The target is the exodeoxyribonuclease 7 small subunit.

Target sequence: MRAPKSFEDGMARLETILSQMQSEETTLSESVKLYAEAASLMEYCHAALEKASLQMEEIDAARSEKADPEAEE

Starting minibinder sequence: MRRVIRILIRLLLSTVSLLRKLANTLKLRKKYGGTKAIVKSLKSVAKKLPNTIKKQAKIAKKVIKKGLKEEAEEKKRNQ

The two are predicted to dock like this:
Amino acid sequence: MRAPKSFEDGMARLETILSQMQSEETTLSESVKLYAEAASLMEYCHAALEKASLQMEEIDAARSEKADPEAEE
Amino acid sequence: MRRVIRILIRLLLSTVSLLRKLANTLKLRKKYGGTKAIVKSLKSVAKKLPNTIKKQAKIAKKVIKKGLKEEAEEKKRNQ
Repeated sequence: MRAPKSFEDGMARLETILSQMQSEETTLSESVKLYAEAASLMEYCHAALEKASLQMEEIDAARSEKADPEAEE
Repeated sequence: MRRVIRILIRLLLSTVSLLRKLANTLKLRKKYGGTKAIVKSLKSVAKKLPNTIKKQAKIAKKVIKKGLKEEAEEKKRNQ
């Protein structure tokens, strides 16, 4: 499995894995492999959102709480 | 063993729901700014997600081990 290209890619892959695990044809062994892949995708998606959250906090600190003289003028 | 698979699905759904909630809350923050309610919600979900992932990894490992043991015993019995 290649690393996701984006948060949205990772989420789409997670949803695909869920569908595959819900299939009656999926064995326990296959489900274990799918869950392991899903676990990696969950960590990736979490890291991507954490990065985005930190970036938004930095932007907010830089402009909104200390008056935003540059953006308005 | 569909029971094991169902438990794994349930664990995965829980984390996907939190990831989606965090993503939606970040979307709201981007669109409307960091209101007190939005920032509080972000912090709550961001704290819950790593703890949920850790707990789920422990549960999944245990459930998988039990399921694989039961599958091996079932094959032995059916032979």

All structures here are computed rather than measured, as is every verdict on whether an edit strengthens, weakens or maintains binding.

What happens with isoleucine in place of Leu12, on the binder's first helix? The result is a better predicted binder, and the edit is carried forward. Leucine lies against the target's Leu18, Ala38 and Met42. Isoleucine keeps those neighbours and also reaches Met21 and Tyr35. The two side chains are the same size, so the benefit probably comes from shape: branching closer to the backbone seems to suit this hydrophobic patch.

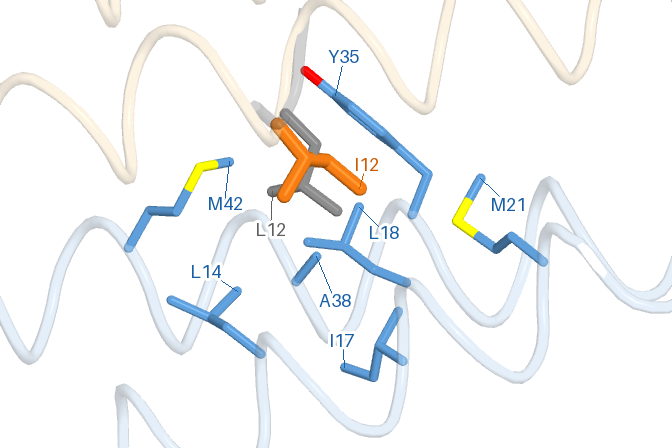
Isoleucine (orange) in place of Leu12 (gray), with target residues in blue, including Leu18, Met21, Tyr35, Ala38 and Met42. The close-ups each come from a single predicted structure, whose polar contacts are dashed; the description keeps to bonds found in a majority of the models.

What about methionine in place of Ala23 on the first helix, together with tyrosine in place of Leu42 on the second? Predicted binding is about the same, and neither edit is kept. Methionine meets the target's Phe7 and Leu49, as alanine does. Tyrosine rests on the target's Ser53, which leucine only grazes, and hydrogen bonds to the backbone of target Leu49. Elsewhere, binder Arg29 loses its hydrogen bond to the backbone of target Met56, so gains and losses may cancel.

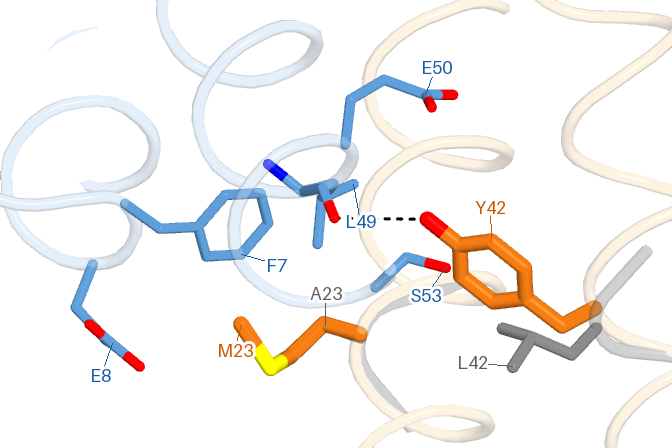
Methionine in place of Ala23 and tyrosine in place of Leu42, with the target's Phe7, Leu49 and Ser53.

How does the first helix take methionine in place of Leu19? The modelled interaction holds roughly level, so leucine stays. Both side chains sit among the target's Met11, Met42 and Cys45, but methionine trades His46 for Leu49. That target leucine meanwhile loses touch with binder Ala23 and Leu26. The flexible, still hydrophobic replacement appears to redistribute the packing without improving it.

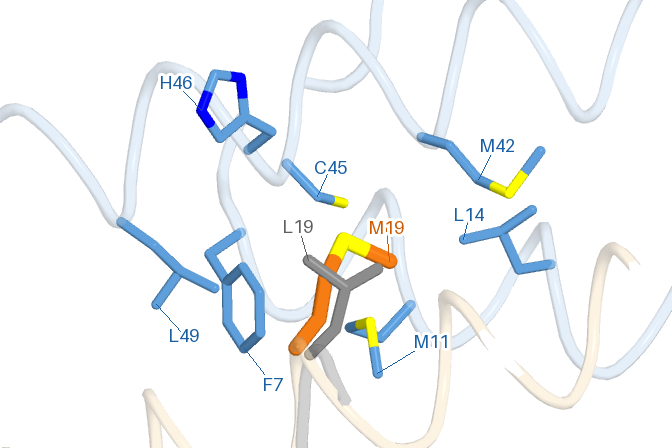
Methionine in place of Leu19, among the target's Met11, Met42, Cys45, His46 and Leu49.

Does leucine in place of Ile53, on the second helix, make a difference? The variant is about as good a predicted binder as the best design so far, and is set aside. Either isomer leans on the target's His46, and moving the branch brings this position no new partner.

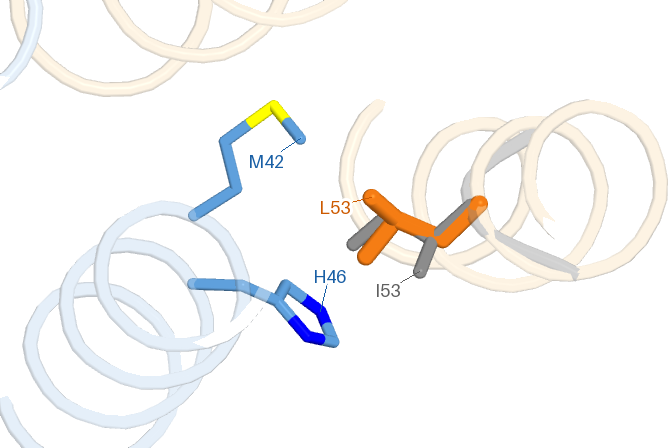
Leucine in place of Ile53, beside the target's Met42 and His46.

What does tyrosine in place of Leu49 do, a turn earlier on that binder helix? It leaves predicted binding essentially unchanged and is not adopted. Tyrosine preserves leucine's contact with the target's His46 and adds a hydrogen bond to the backbone of target Met42. However, the binder's Pro50 and Ile53 both come away from His46, which may offset the new bond.

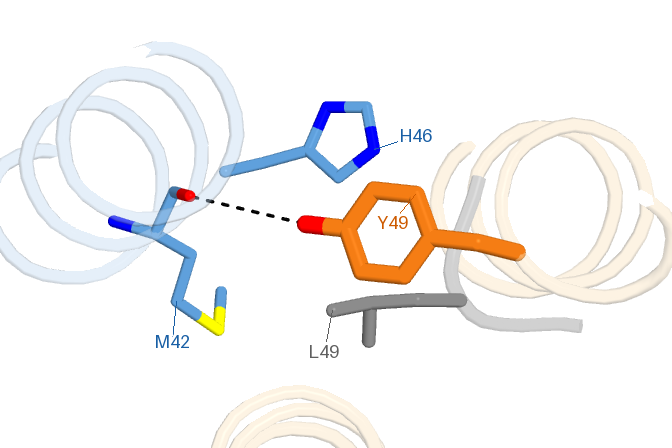
Tyrosine in place of the binder's Leu49, with the target's Met42 and His46.

And arginine in place of Leu19? This is a far poorer predicted binder, and the edit is discarded. Leucine nestles against the target's Met11, Met42, Cys45 and His46. With arginine, the prediction gives no reliable arrangement of the complex, so there are no new contacts to interpret. A likely cause is the cost of burying a charge in a largely nonpolar site, one that accepts uncharged methionine.

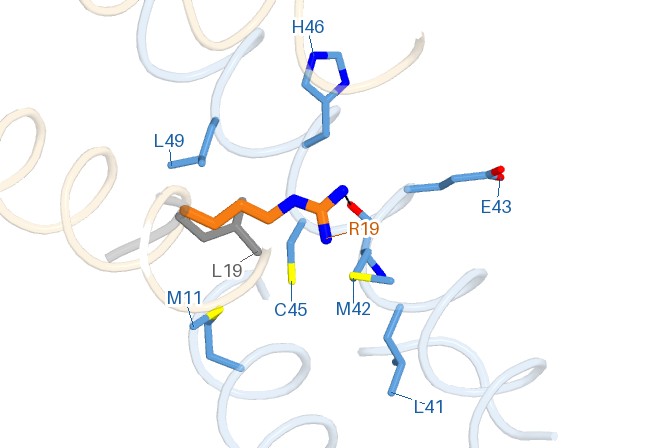
Arginine in place of Leu19, with target residues including Met11, Met42, Cys45 and His46.

How does lysine in place of Leu13 fare on the same helix? The modelled interaction is about as strong as before, and the design keeps leucine. Both residues touch the target's Leu18. Lysine's hydrocarbon stem can plausibly supply that contact while its charged tip stays in water, suggesting that position 13 is more exposed than position 19.

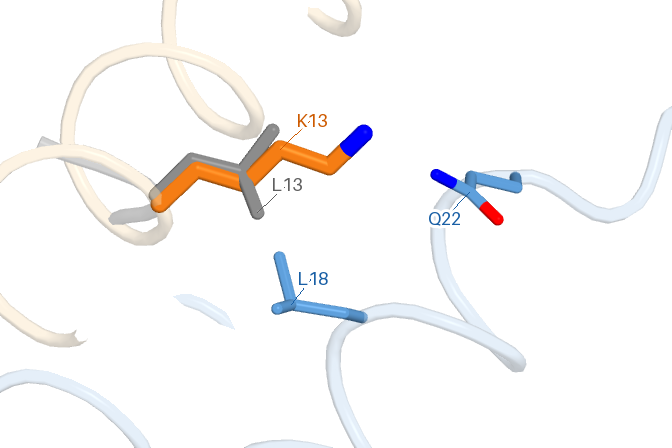
Lysine in place of Leu13, near the target's Leu18 and Gln22.

What comes of threonine in place of Pro50, in the second helix? The modelled interaction gets stronger, making this the best design so far. Proline simply rests against the target's His46, whereas threonine forms a hydrogen bond with it. A small polar side chain suits a histidine neighbour, and removing proline may also ease strain in the helix. The bond comes and goes in models that carry Thr50, so it may not be the whole explanation.

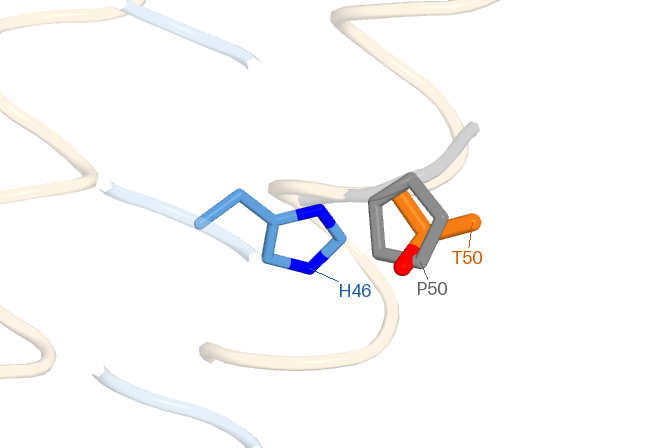
Threonine in place of Pro50, next to the target's His46.

Further along that helix, what is the effect of asparagine in place of Gln56? It gives a better predicted binder and joins the retained edits. The side chain keeps its amide and becomes one carbon shorter. Before and after, it only brushes the target's Tyr35, so the contacts do not explain the gain.

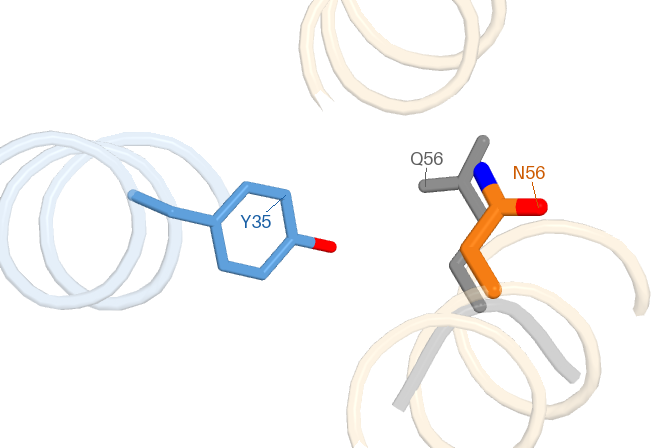
Asparagine in place of Gln56, with the target's Tyr35.

What if a trial combines valine in place of Ile12 with valine in place of Ile64? The modelled interaction gets weaker, so both isoleucines remain. On the second helix, Val64 still meets the target's Val32. On the first, Val12 holds on to the target's Leu18 and Tyr35 but gives up Met21, Ala38 and Met42, and binder Leu8 also loses Met21. An underfilled patch around position 12 is the likelier cause, although the paired edits prevent a firm assignment.

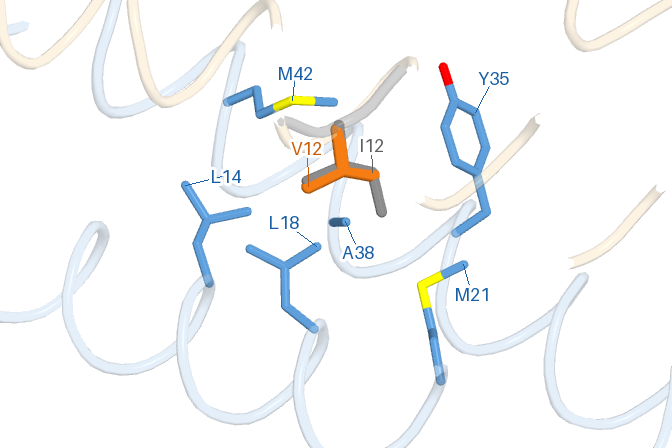
Valine in place of Ile12, with the target's Leu18, Met21, Tyr35, Ala38 and Met42.

Does glutamate in place of Leu42 change the picture? Predicted binding stays much the same, and the edit is left behind. A glancing contact with the target's Ser53 becomes a hydrogen bond, and binder Lys43 gains a salt bridge to target Glu57. Against that, binder Leu26 loses target Met56. Polar pairings must compete with water, which may be why they bring no net benefit here.

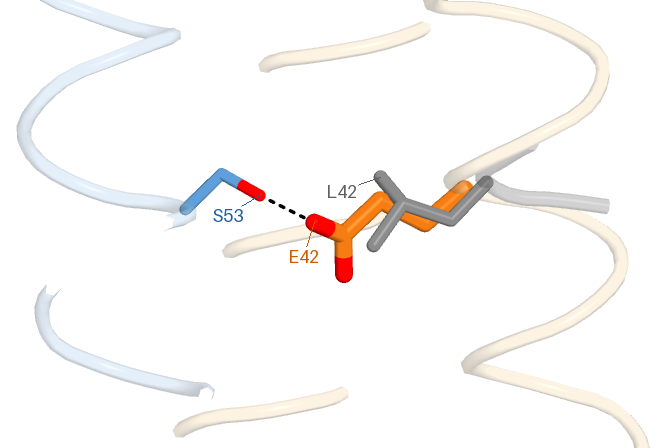
Glutamate in place of Leu42, beside the target's Ser53.

How about phenylalanine in place of Leu26 on the first helix, plus serine in place of Ala60 on the second? The pair makes a poorer predicted binder and is dropped. Phenylalanine retains the target's Leu49 and Ser53 but exchanges Met56 for Ala52. Serine touches the target's Tyr35, as alanine does. The rigid ring may fit less well, or serine's hydroxyl may be unwelcome in a packed spot; this trial cannot separate the two.

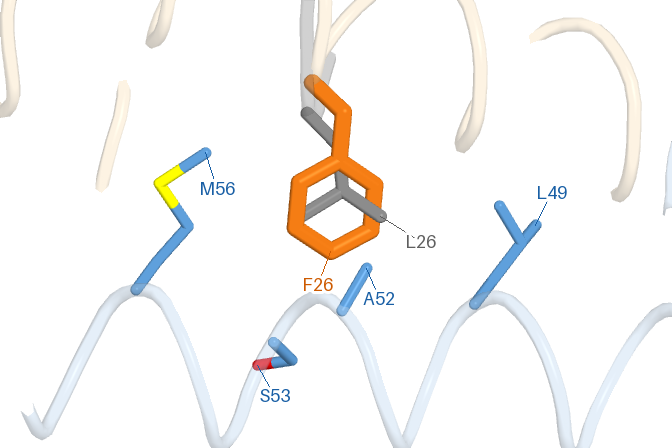
Phenylalanine in place of Leu26, with the target's Leu49, Ala52, Ser53 and Met56.

What follows from isoleucine in place of Leu19 along with tryptophan in place of Glu71? The modelled interaction weakens, and neither is taken up. Isoleucine keeps the target's Met11, Met42 and Cys45, gaining Phe7 while losing His46. Late in the second helix, Glu71 lies against the target's Leu28, but tryptophan finds no lasting partner despite its size. Either edit could be responsible.

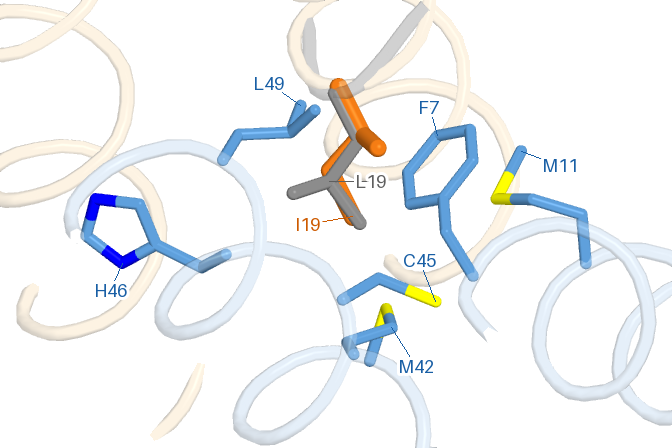
Isoleucine in place of Leu19, among the target's Phe7, Met11, Met42, Cys45 and His46.

How does the first helix respond to tyrosine in place of Leu8 and phenylalanine in place of Leu22? The design is a poorer predicted binder, so the leucines stay. Tyr8 adds the target's Ser31 and Val32 to existing contacts with Met21 and Tyr35, while Phe22 adds the target's Glu50 and Ser53 to Leu49. Yet binder Ile5 and Glu71 lose target Leu28, and binder Lys30 loses target Met56. One or both rings may prop the helices apart, loosening the ends of the interface.

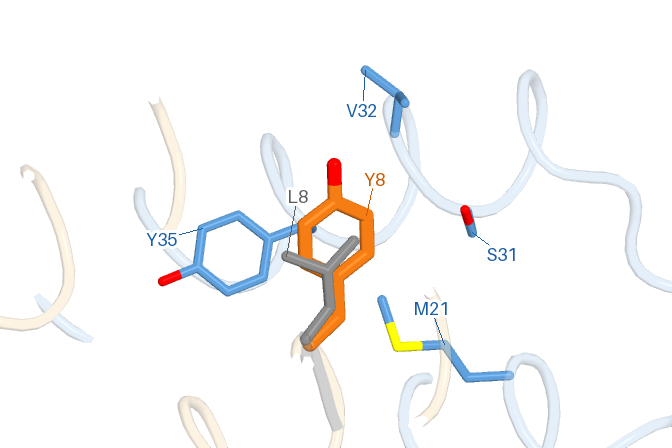
Tyrosine in place of Leu8, with the target's Met21, Ser31, Val32 and Tyr35.

Near the start of that helix, what does leucine in place of Ile5 bring? It weakens the modelled interaction and is not kept. Isoleucine contacts the target's Leu28 and Ser31, whereas leucine keeps Ser31 but shifts from Leu28 to Thr26, in a target loop. Exchanging a hydrophobic partner for a more polar one probably accounts for the loss.

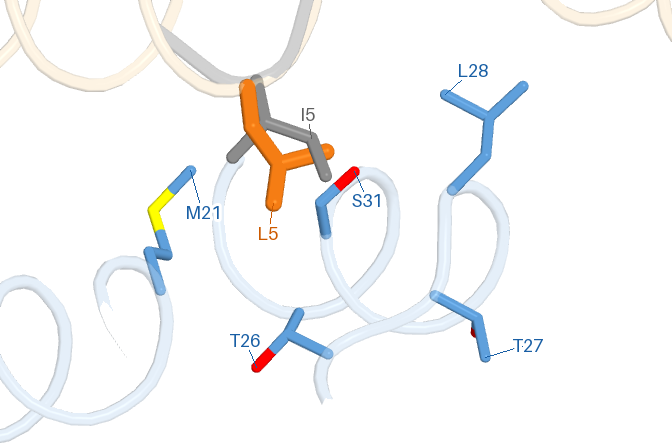
Leucine in place of Ile5, near the target's Thr26, Leu28 and Ser31.

What happens with serine in place of Met1 and methionine in place of Ile53? Together they yield a better predicted binder, and both are kept. At the binder's N-terminal tip, either residue only skims the target's Leu28. On the second helix, Met53 extends beyond isoleucine's partner, target His46, to reach Met42 and Glu43 as well. That longer reach, which leucine does not offer here, is a plausible explanation, though neither edit is tested alone.

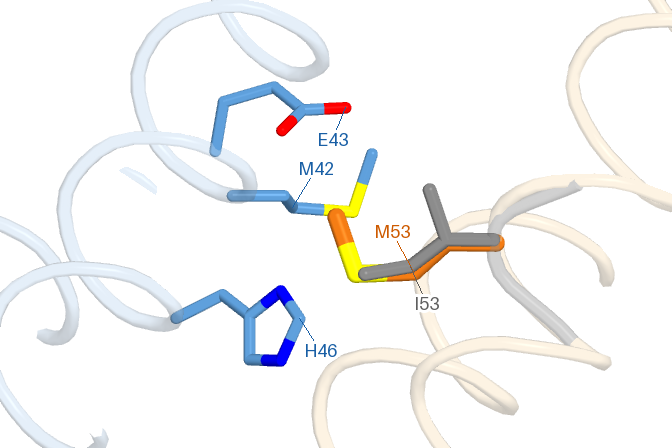
Methionine in place of Ile53, with the target's Met42, Glu43 and His46.

The best design overall carries Ser1, Ile12, Thr50, Met53 and Asn56. It is a far better predicted binder than the starting design, and its interface is modelled with confidence.

Final sequence: SRRVIRILIRLILSTVSLLRKLANTLKLRKKYGGTKAIVKSLKSVAKKLTNTMKKNAKIAKKVIKKGLKEEAEEKKRNQ

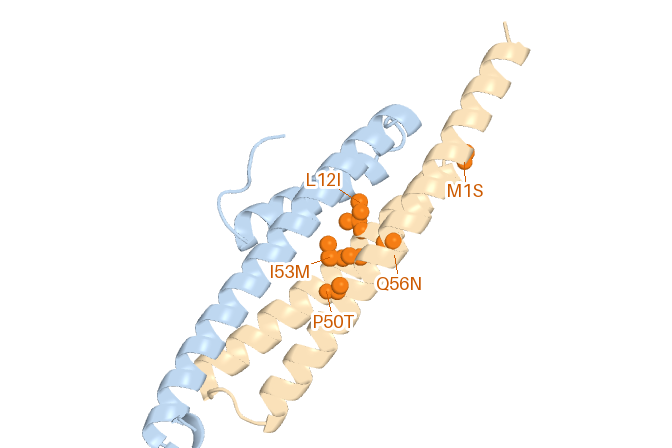
The whole final complex, with the target in pale blue, the binder in pale orange and the side chains that differ from the start as orange spheres.

For this target, the predictions favor a long hydrophobic stripe on the binder's first helix, running through Ile5, Leu8, Ile9, Ile12, Val16, Leu19, Leu22, Ala23 and Leu26. Shape matters along it. Isoleucine is preferred to leucine at position 5, against the target's Leu28, and at position 12, between the target's Leu18, Met21, Tyr35 and Met42. Position 19 calls for a nonpolar side chain such as leucine or methionine. Arginines border the stripe in the final model, though no trial edits them: binder Arg2 hydrogen bonds to the target's backbone, while Arg20 and Arg29 form salt bridges with the target's Glu15 and Asp60, respectively.

On the second helix, the predictions favor threonine at 50, asparagine at 56 and, less certainly, methionine at 53, with Ala60, Ile64 and Leu68 covering the target's Tyr35, Val32 and Leu28. The clearest thing to avoid is arginine at 19. Judging from paired edits, it also seems wise to avoid shrinking Ile12 or putting aromatic rings at 8, 22 and 26. Extra hydrogen bonds from binder positions 42 and 49 bring no predicted gain, perhaps because contacts elsewhere are lost in exchange.